The target here is an AA9 family lytic polysaccharide monooxygenase from the fungus Venturia, and the binder is an antibody Fv, a heavy and a light variable domain. Structures and outcomes alike come from a prediction model, not from measurement, and may not reflect real binding.

Target sequence: MRGARLLAVAVGLLFHGAQSHYRFHQLVINDNKEDKHQYVRPSTNLNFPIITAVTAGGKVTWNADVKVYHQGPVAIYMTKVDNATAADGSTKWFKIKEIGPSFSSKGGDWKEAMQDDFEVQIPKCIPAGEYLMRIEQIAIHVPGIPPQFHVACAQLGVFGIGKELPPDSHLVKIPEVHSKGHEGFTVNIFQNFRSYRMPGPPVWSC

Starting antibody, which is the first incumbent: VH: QVQLQQSGAELVRPGTSVKISCKASGYTSTIYKMGWVKQRPGHGLEWIGDIRVYAGLTNYNEKFKGKATLTADTSSSTAYMQLSSLTSEDSAVYFCATTRGWDQYWGQGTTLTVSS VL: DIQMTQSSSSFSVSLGDRTTITCKASEDVYKLLAWFQQKPGNAPRLLISGASTLQTGVPSRFSGSGSGKDYTLSITSLQTEDVATYYCQQSLGRTSTFGGGTKLEIK

Here is the predicted structure of the unmutated complex.
Amino acid sequence: MRGARLLAVAVGLLFHGAQSHYRFHQLVINDNKEDKHQYVRPSTNLNFPIITAVTAGGKVTWNADVKVYHQGPVAIYMTKVDNATAADGSTKWFKIKEIGPSFSSKGGDWKEAMQDDFEVQIPKCIPAGEYLMRIEQIAIHVPGIPPQFHVACAQLGVFGIGKELPPDSHLVKIPEVHSKGHEGFTVNIFQNFRSYRMPGPPVWSC
Amino acid sequence: QVQLQQSGAELVRPGTSVKISCKASGYTSTIYKMGWVKQRPGHGLEWIGDIRVYAGLTNYNEKFKGKATLTADTSSSTAYMQLSSLTSEDSAVYFCATTRGWDQYWGQGTTLTVSS
Amino acid sequence: DIQMTQSSSSFSVSLGDRTTITCKASEDVYKLLAWFQQKPGNAPRLLISGASTLQTGVPSRFSGSGSGKDYTLSITSLQTEDVATYYCQQSLGRTSTFGGGTKLEIK
């Protein structure tokens, strides 16, 4: 039984870039403005010609096409860019939301990540301008193999009057922040799982 | 919080079509997906399908492909299910339901009677 | 499609007793499993999501457990208002399935 599942996992790894179990394919503007279908980049490396308008302090929701079902952290990041349709994601990112495990006597479980809609508030204090937003879910459900990254990127035009950006302590480069040896990627969640160190910087808020 | 109000009971003839509505009120900007469920008298619950209301993307139970058509109108916060080529087997109570995070909301049900 | 089997179609139990309702999936559903209560004339009510997460407003005498293919709903200290039909539902992937239901009756 495990041998057959290991073969399926190996086949899945060979097709990782073409076969995602769940995709964050849609971003919705929650504010009572018009319902807009935000254009999500086909991948984090492929730009899209359209920028979605949002209000600083407004709420947006990432939708996955099916529910997240593999164990692992979720994080949402933003980065300010000069041109969201052309940006390559090389500017520094700040985290605005994360979902870690809930712990019980049985260990840790990402119960709060087992959904298909992920709401987040745009920080009210950030300057108007163009941004990328990234959602990532890092599946760590198979010990001993590299984690699976489920990521999507959206292109935002932020309106507002804010003038505050995160300090250097909350700014990181992606993918560089996700070192292969980070304990959050190598932990065996089936064995003495009592604590978890979230990958990336702390969540920044105004 | 969300409230779902379904259209009223229908009595129709075999071979016709019917369109059942499900109108959301309250904090409707948080509704991203609407599901539909069939329950025949004396039977259990049967998932028909769902629709991602902003994208119009649908997923159907294979049994209901060709029978049910799911649509939505976000401007009126209303989801629709059309049932076609009605037979007596389509007589049932139909529910709409939606999920936001861990919360779930159900309509009151629409009774459909298909009678010659 | 993933088949969901509830092994008993009905139980007769005494007030105050503990009862357990089981649900078996034809394949691993990764704890994407919900339990519903339905009383005649009403829409279903969500009790448990994610196999074990109790919904707000649901009494603590309800609990859920399980993983892989095997899931249970437990009701301790049964009350009269717990007389209902109970359904499990899986929501893995693009489709969803309910179990056949288990009717709970008072002796």

Numbers run sequentially along each chain as shown. "Heavy" and "light" always mark binder residues.

The chemical problem is a surface of mixed charge. The target's Asp109, Glu112, Asp116, Asp117 and Glu119 ask for positive partners, while its Lys33, Lys36, Lys67 and Lys111 ask for negative ones. Between them lie less polar patches, at Val28, Val66, Tyr69 and Met114. A binder must match each charge without burying one unpaired. In the starting model, heavy Lys33 and Arg52 pair with Asp116, heavy Arg100 pairs with Glu119, and light Tyr30, Leu32 and Leu92 cover Tyr69.

Summary for light Tyr30Glu with light Ser91Trp: a large predicted setback, so the incumbent stays. In the incumbent, Tyr30 in CDR-L1 stacks against the target's Tyr69, and Ser91 in CDR-L3 rests on its Lys67. The variant has no reliably predicted pose, so its new contacts can't be read. One plausible factor is that Glu30 gives up an aromatic surface next to Tyr69.

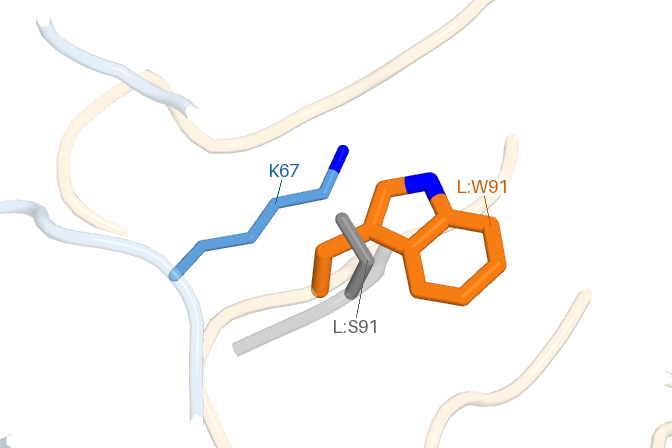
Light Ser91Trp, with the variant laid onto the earlier design's pose: old side chain gray, new one orange, the target's Lys67 blue. In every panel, a dashed line is a polar contact in that particular model; some don't hold up in repeat predictions, and the text doesn't count them.

Next entry, heavy Arg100Lys with light Leu92Ile, binder against the target: a large predicted regression from the incumbent, which is kept. Arg100, in CDR-H3, forms a salt bridge with the target's Glu119; Leu92, in CDR-L3, packs on Tyr69. Both changes are conservative, keeping the positive charge and the greasy character, and the model still can't place the variant with confidence. The contacts don't explain why.

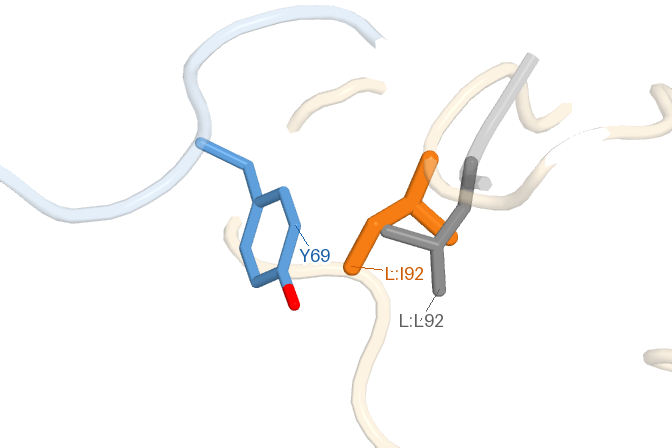
Light Leu92Ile beside the target's Tyr69.

In silico, the affinity of the variant with heavy Leu57Phe, heavy Arg100Lys and light Tyr30Ile declines greatly relative to the incumbent, which remains. Leu57, in CDR-H2, makes only marginal contact with the target's His25, whereas Arg100 and Tyr30 hold Glu119 and Tyr69. The pose is again too uncertain to interpret. Ile30 is greasy but not aromatic, which may matter opposite a tyrosine.

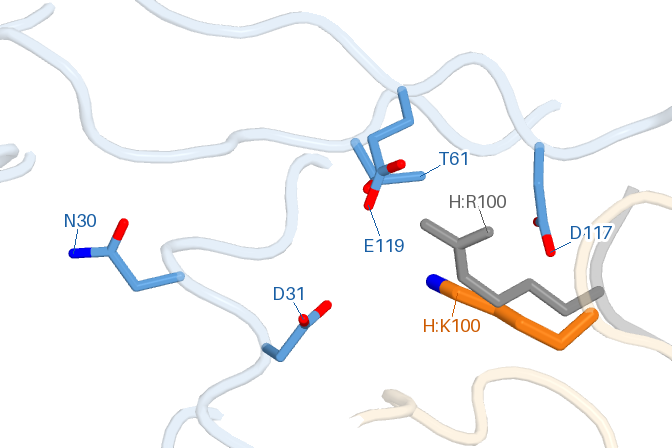
Heavy Arg100Lys, with the target's Asn30, Asp31, Thr61, Asp117 and Glu119.

The outcome of light Tyr30Gly, Thr53Lys and Gly93Lys is a large predicted loss of binding to the target; the incumbent stands. Gly30 has no side chain to cover Tyr69. Thr53 in CDR-L2 and Gly93 in CDR-L3 sit at the margins, near the target's Lys111 and Val66. No trustworthy pose emerges, but a new lysine near Lys111 plausibly adds repulsion.

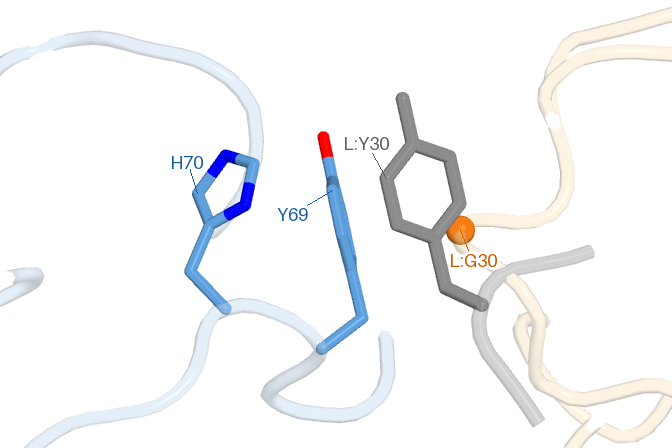
Light Tyr30Gly, with the target's Tyr69 and His70.

Summary for light Tyr30Arg with light Gly93Arg: a large predicted setback, and the incumbent is unchanged. Arg30 replaces the ring that packs on Tyr69, and Arg93 puts a long, charged chain where glycine only brushes Val66. With no dependable pose, the likeliest reading is that bulk and charge suit these spots poorly, though the two changes can't be separated.

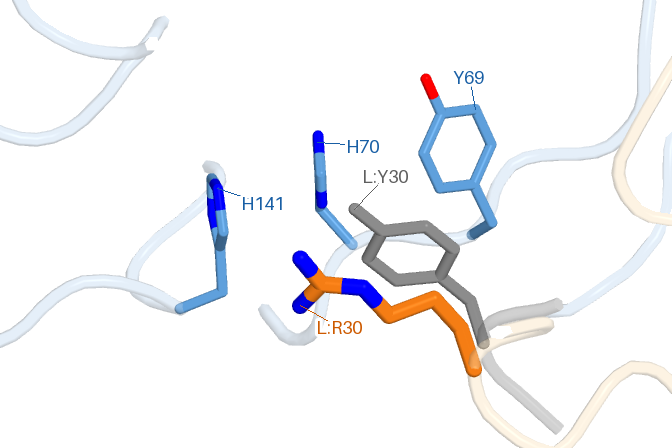
Light Tyr30Arg, with the variant laid onto the earlier design's pose, near the target's Tyr69, His70 and His141.

Next entry, light Leu32Asp with light Leu92Phe, binder against the target: a large predicted regression from the incumbent, which is retained. Leu32, in CDR-L1, packs on the target's Lys67, Tyr69 and Met114, and Leu92 covers Tyr69 too. The variant's pose is unreliable. Asp32 could in principle attract Lys67, but it brings a charge to the less polar Tyr69 and Met114, a probable cost.

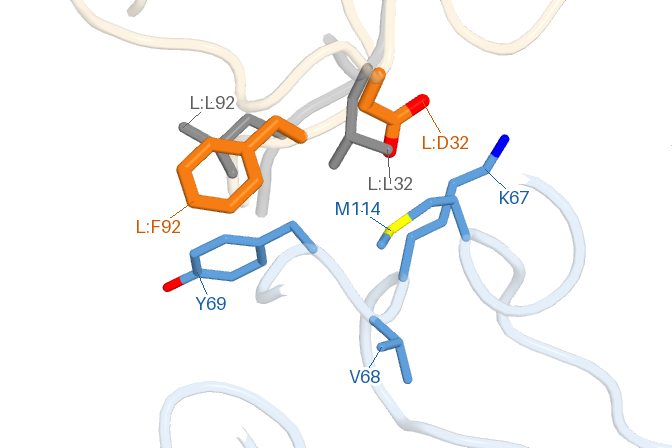
Light Leu32Asp and Leu92Phe, with the variant laid onto the earlier design's pose, near the target's Lys67, Val68, Tyr69 and Met114.

In silico, the affinity of the variant with heavy Gly56Glu and light Lys31Asn improves over the incumbent, and this variant takes its place. Light Lys31 gives up a salt bridge with the target's Asp109, and Asn31 finds no steady partner. Heavy Glu56, in CDR-H2, has none yet either. The visible gains lie elsewhere: heavy Thr30 hydrogen-bonds to the backbone of Asn30, and the backbone of heavy Tyr54 bonds to Gln26. Why these outweigh a lost salt bridge isn't clear from the contacts.

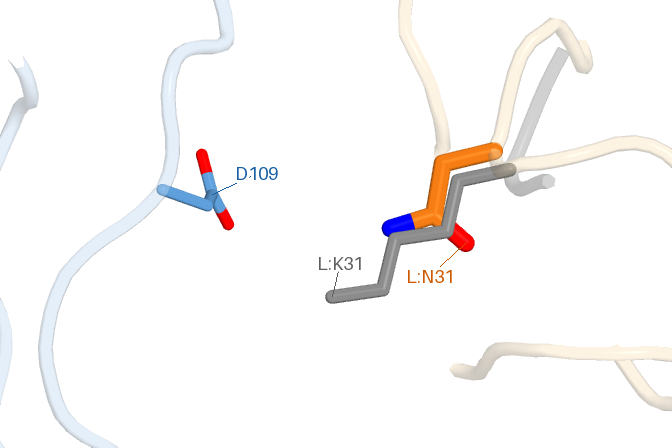
Light Lys31Asn, with the target's Asp109.

The outcome of heavy Ser29Tyr with light Asp28Trp and Tyr30Asp is a large predicted loss of binding to the target, and the incumbent holds. Heavy Ser29 lies at the edge, near the target's Lys33, and light Asp28 has no steady contact. Light Tyr30 is the one with an established role, on Tyr69. The pose can't be trusted, but Asp30 offers no ring for that tyrosine.

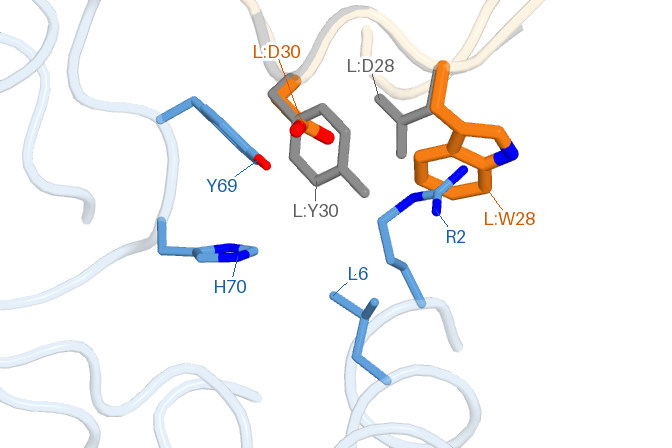
Light Asp28Trp and Tyr30Asp, with the variant laid onto the earlier design's pose, near the target's Arg2, Leu6, Tyr69 and His70.

Summary for heavy Trp102Tyr with light Ser91Asp: a predicted improvement, and this variant becomes the incumbent. Trp102, in CDR-H3, packs on the target's Lys111 and Glu112. Tyr102 packs on Asp109, Lys111 and Met114 and hydrogen-bonds to Asp109. Light Asp91 turns light packing on Lys67 into a salt bridge. The binder also shifts, and heavy Tyr32 moves from Thr61 to Glu119. Opposite charge at Lys67 is a likely contributor, but credit can't be divided.

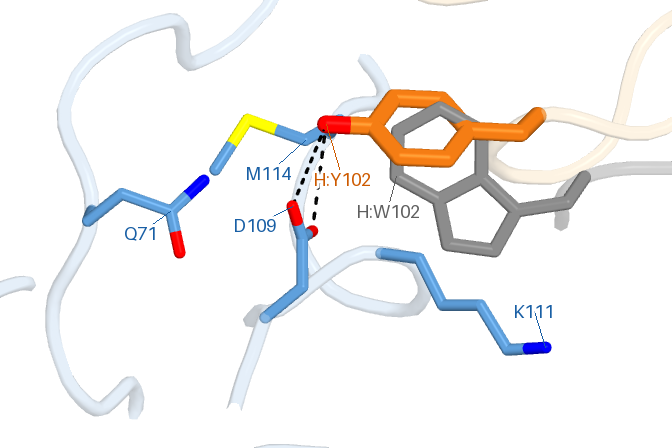
Heavy Trp102Tyr, with the old binder laid onto the new pose, near the target's Gln71, Asp109, Lys111 and Met114.

Next entry, heavy Tyr54Asn with light Tyr30Met, binder against the target: a predicted regression from the incumbent, which stays. Heavy Tyr54, in CDR-H2, packs on the target's Asn30; Asn54 has only a backbone hydrogen bond to Lys36. Light Met30 still packs on Tyr69. Heavy Tyr32 loses its contacts with Asp117 and Glu119, which may account for part of the decline.

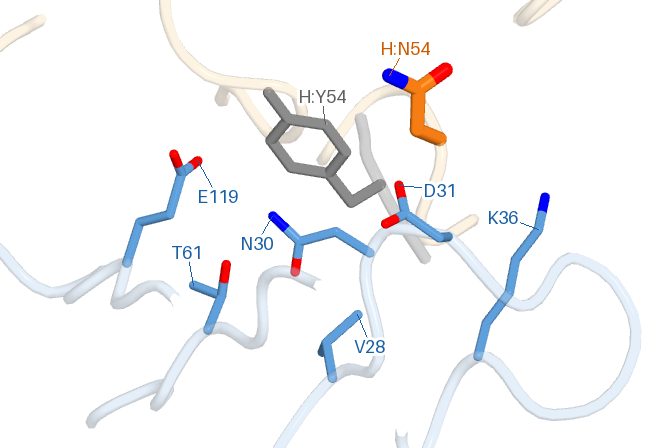
Heavy Tyr54Asn, with the target's Val28, Asn30, Asp31, Lys36, Thr61 and Glu119.

In silico, the affinity of the variant with heavy Tyr32Arg, heavy Gly101Tyr and light Arg94Pro improves over the incumbent, and the variant replaces it. Arg32, in CDR-H1, forms salt bridges with the target's Asp117 and Glu119, where tyrosine could offer no charge. Tyr101, in CDR-H3, packs on Lys111, Glu112 and Gln115, which glycine barely reached. Light Pro94 keeps only marginal contact near Val66. The new charge pairing plausibly helps, though the three changes arrive together.

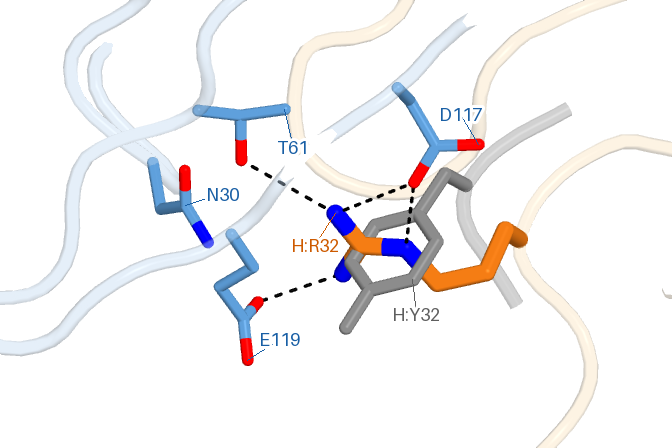
Heavy Tyr32Arg, with the target's Asn30, Thr61, Asp117 and Glu119.

The outcome of heavy Leu57Glu, heavy Thr99Ser and light Leu92Phe is a large predicted loss of binding to the target; the incumbent remains. Heavy 57 and 99 are peripheral before and after. Light Phe92 still packs on Tyr69 but loses Val66 and a backbone-to-backbone hydrogen bond with Lys67. Heavy Tyr54 also loses contacts with Asp31, Thr61 and Asn63. A larger ring may fit poorly at light 92.

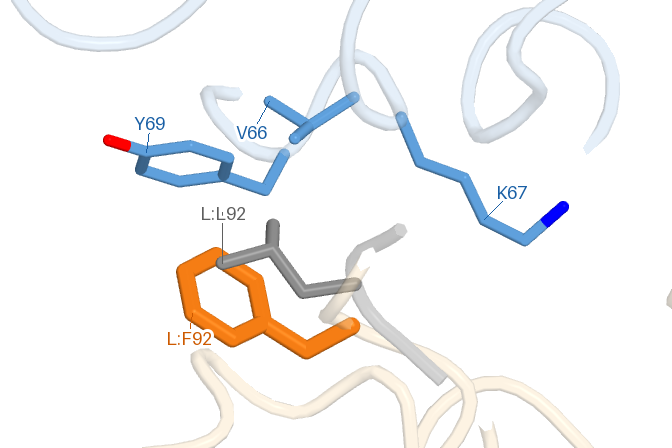
Light Leu92Phe, with the target's Val66, Lys67 and Tyr69.

Summary for heavy Glu56Gly, Arg100Glu and Tyr101Asn: a predicted setback, and the incumbent stays. By now Glu56 has a salt bridge with the target's Lys33, Arg100 has one with Asp117, and Tyr101 packs on Lys111, Glu112 and Gln115. All three anchors vanish. Glu100 also puts a negative charge in an acidic neighborhood, a likely penalty.

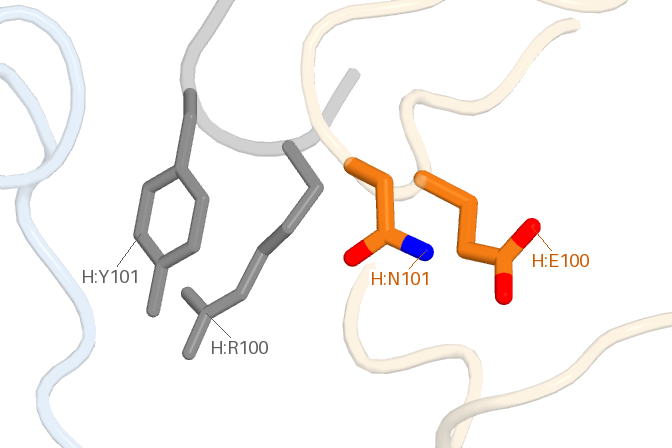
Heavy Arg100Glu and Tyr101Asn, with the old binder laid onto the new pose; no target residue is close enough to be drawn.

Next entry, heavy Tyr54Arg with heavy Ala55Pro, binder against the target: a large predicted regression from the incumbent, which is kept. Tyr54 touches the target's Asn30, Thr61 and Asp117 and hydrogen-bonds to Asp31 and Asn63; Arg54 keeps only Asn30. Pro55 packs on Val28 but loses a backbone hydrogen bond to Lys36. The loss of so many contacts fits the decline.

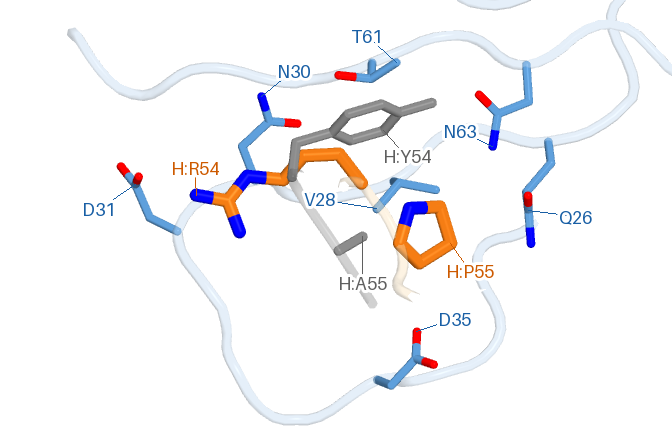
Heavy Tyr54Arg and Ala55Pro, with the target's Gln26, Val28, Asn30, Asp31, Asp35, Thr61 and Asn63.

In silico, the affinity of the variant with heavy Arg32Pro, heavy Arg52Lys and light Leu92Phe declines greatly relative to the incumbent, which holds its place. Pro32 has no charge for Asp117 and Glu119, and it only grazes Asp117. Lys52, in CDR-H2, keeps the salt bridge with Asp116 and adds a hydrogen bond to Asn63. Light Phe92 again loses Val66 and the backbone bond to Lys67. The missing charge at heavy 32 is a reasonable suspect.

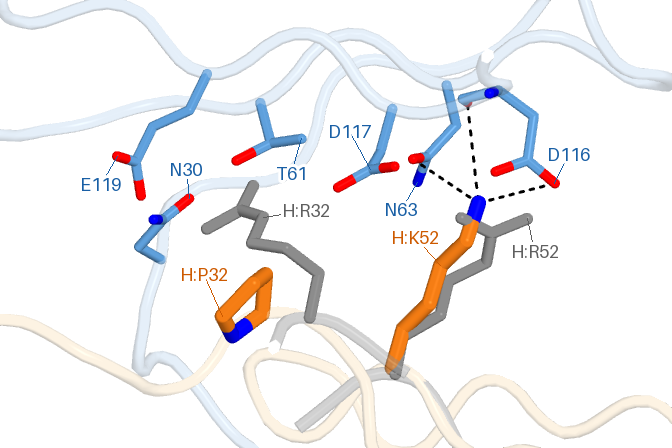
Heavy Arg32Pro and Arg52Lys, with the target's Asn30, Thr61, Asn63, Asp116, Asp117 and Glu119.

The outcome of heavy Glu56Val with light Pro94Lys is a large predicted loss of binding to the target, so the incumbent stands. Val56 can't pair with the target's Lys33. Light Lys94 gains contacts, including a salt bridge with Asp116, yet heavy Lys33 loses its own salt bridge there. Perhaps the two lysines compete for one acid, so the gain comes at a price.

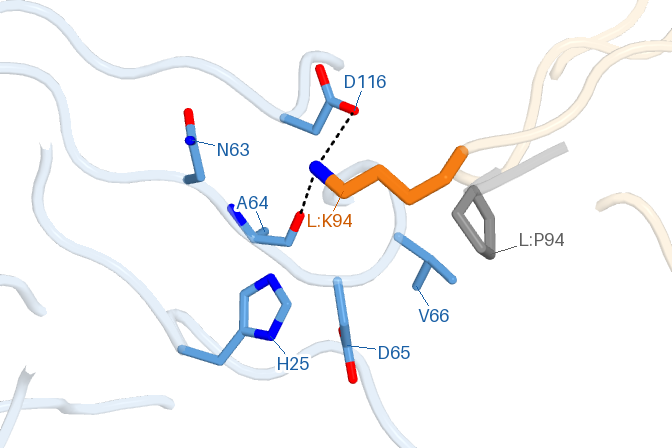
Light Pro94Lys, with the target's His25, Asn63, Ala64, Asp65, Val66 and Asp116.

The last incumbent is therefore the heavy Tyr32Arg, Gly101Tyr, light Arg94Pro variant, which also carries the earlier accepted changes. It is predicted to bind far better than the starting antibody.

Final design: VH: QVQLQQSGAELVRPGTSVKISCKASGYTSTIRKMGWVKQRPGHGLEWIGDIRVYAELTNYNEKFKGKATLTADTSSSTAYMQLSSLTSEDSAVYFCATTRYYDQYWGQGTTLTVSS VL: DIQMTQSSSSFSVSLGDRTTITCKASEDVYNLLAWFQQKPGNAPRLLISGASTLQTGVPSRFSGSGSGKDYTLSITSLQTEDVATYYCQQDLGPTSTFGGGTKLEIK

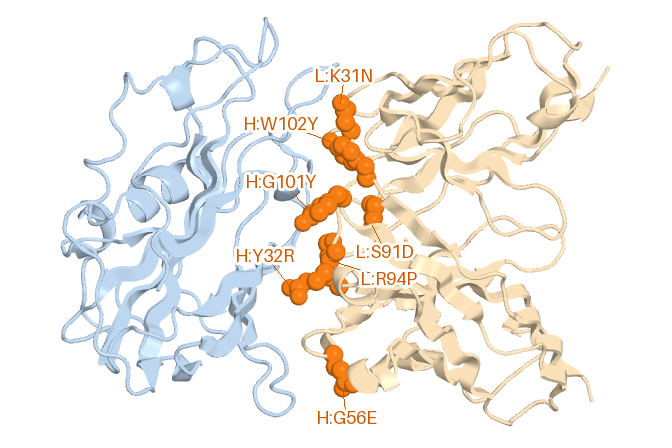
The whole final complex, target pale blue and binder pale orange, with the side chains that differ from the start as orange spheres.

What does this target want from a binder? Every variant combines changes, so these are leanings of the predictions, not isolated effects. They favor positive charge facing the acidic patch: arginine at heavy 32 and 100, lysine at heavy 33, and arginine at heavy 52, where lysine keeps the salt bridge but is tested only in poor company. They favor negative charge facing the lysines: glutamate at heavy 56 for Lys33, and aspartate at light 91 for Lys67. Tyrosines suit heavy 54, 101 and 102, where they combine packing with, at 54 and 102, hydrogen bonds.

On the light chain, the predictions favor keeping Tyr30, Leu32 and Leu92 around Tyr69. All six replacements of Tyr30 sit in losing variants, even methionine, which still packs there; isoleucine and phenylalanine at 92 fare no better. Best avoided are acids at heavy 100, the loss of charge at heavy 32 or 56, and long basic chains at light 93. Above all, count what a new contact displaces: a salt bridge gained in one place doesn't guarantee a better complex.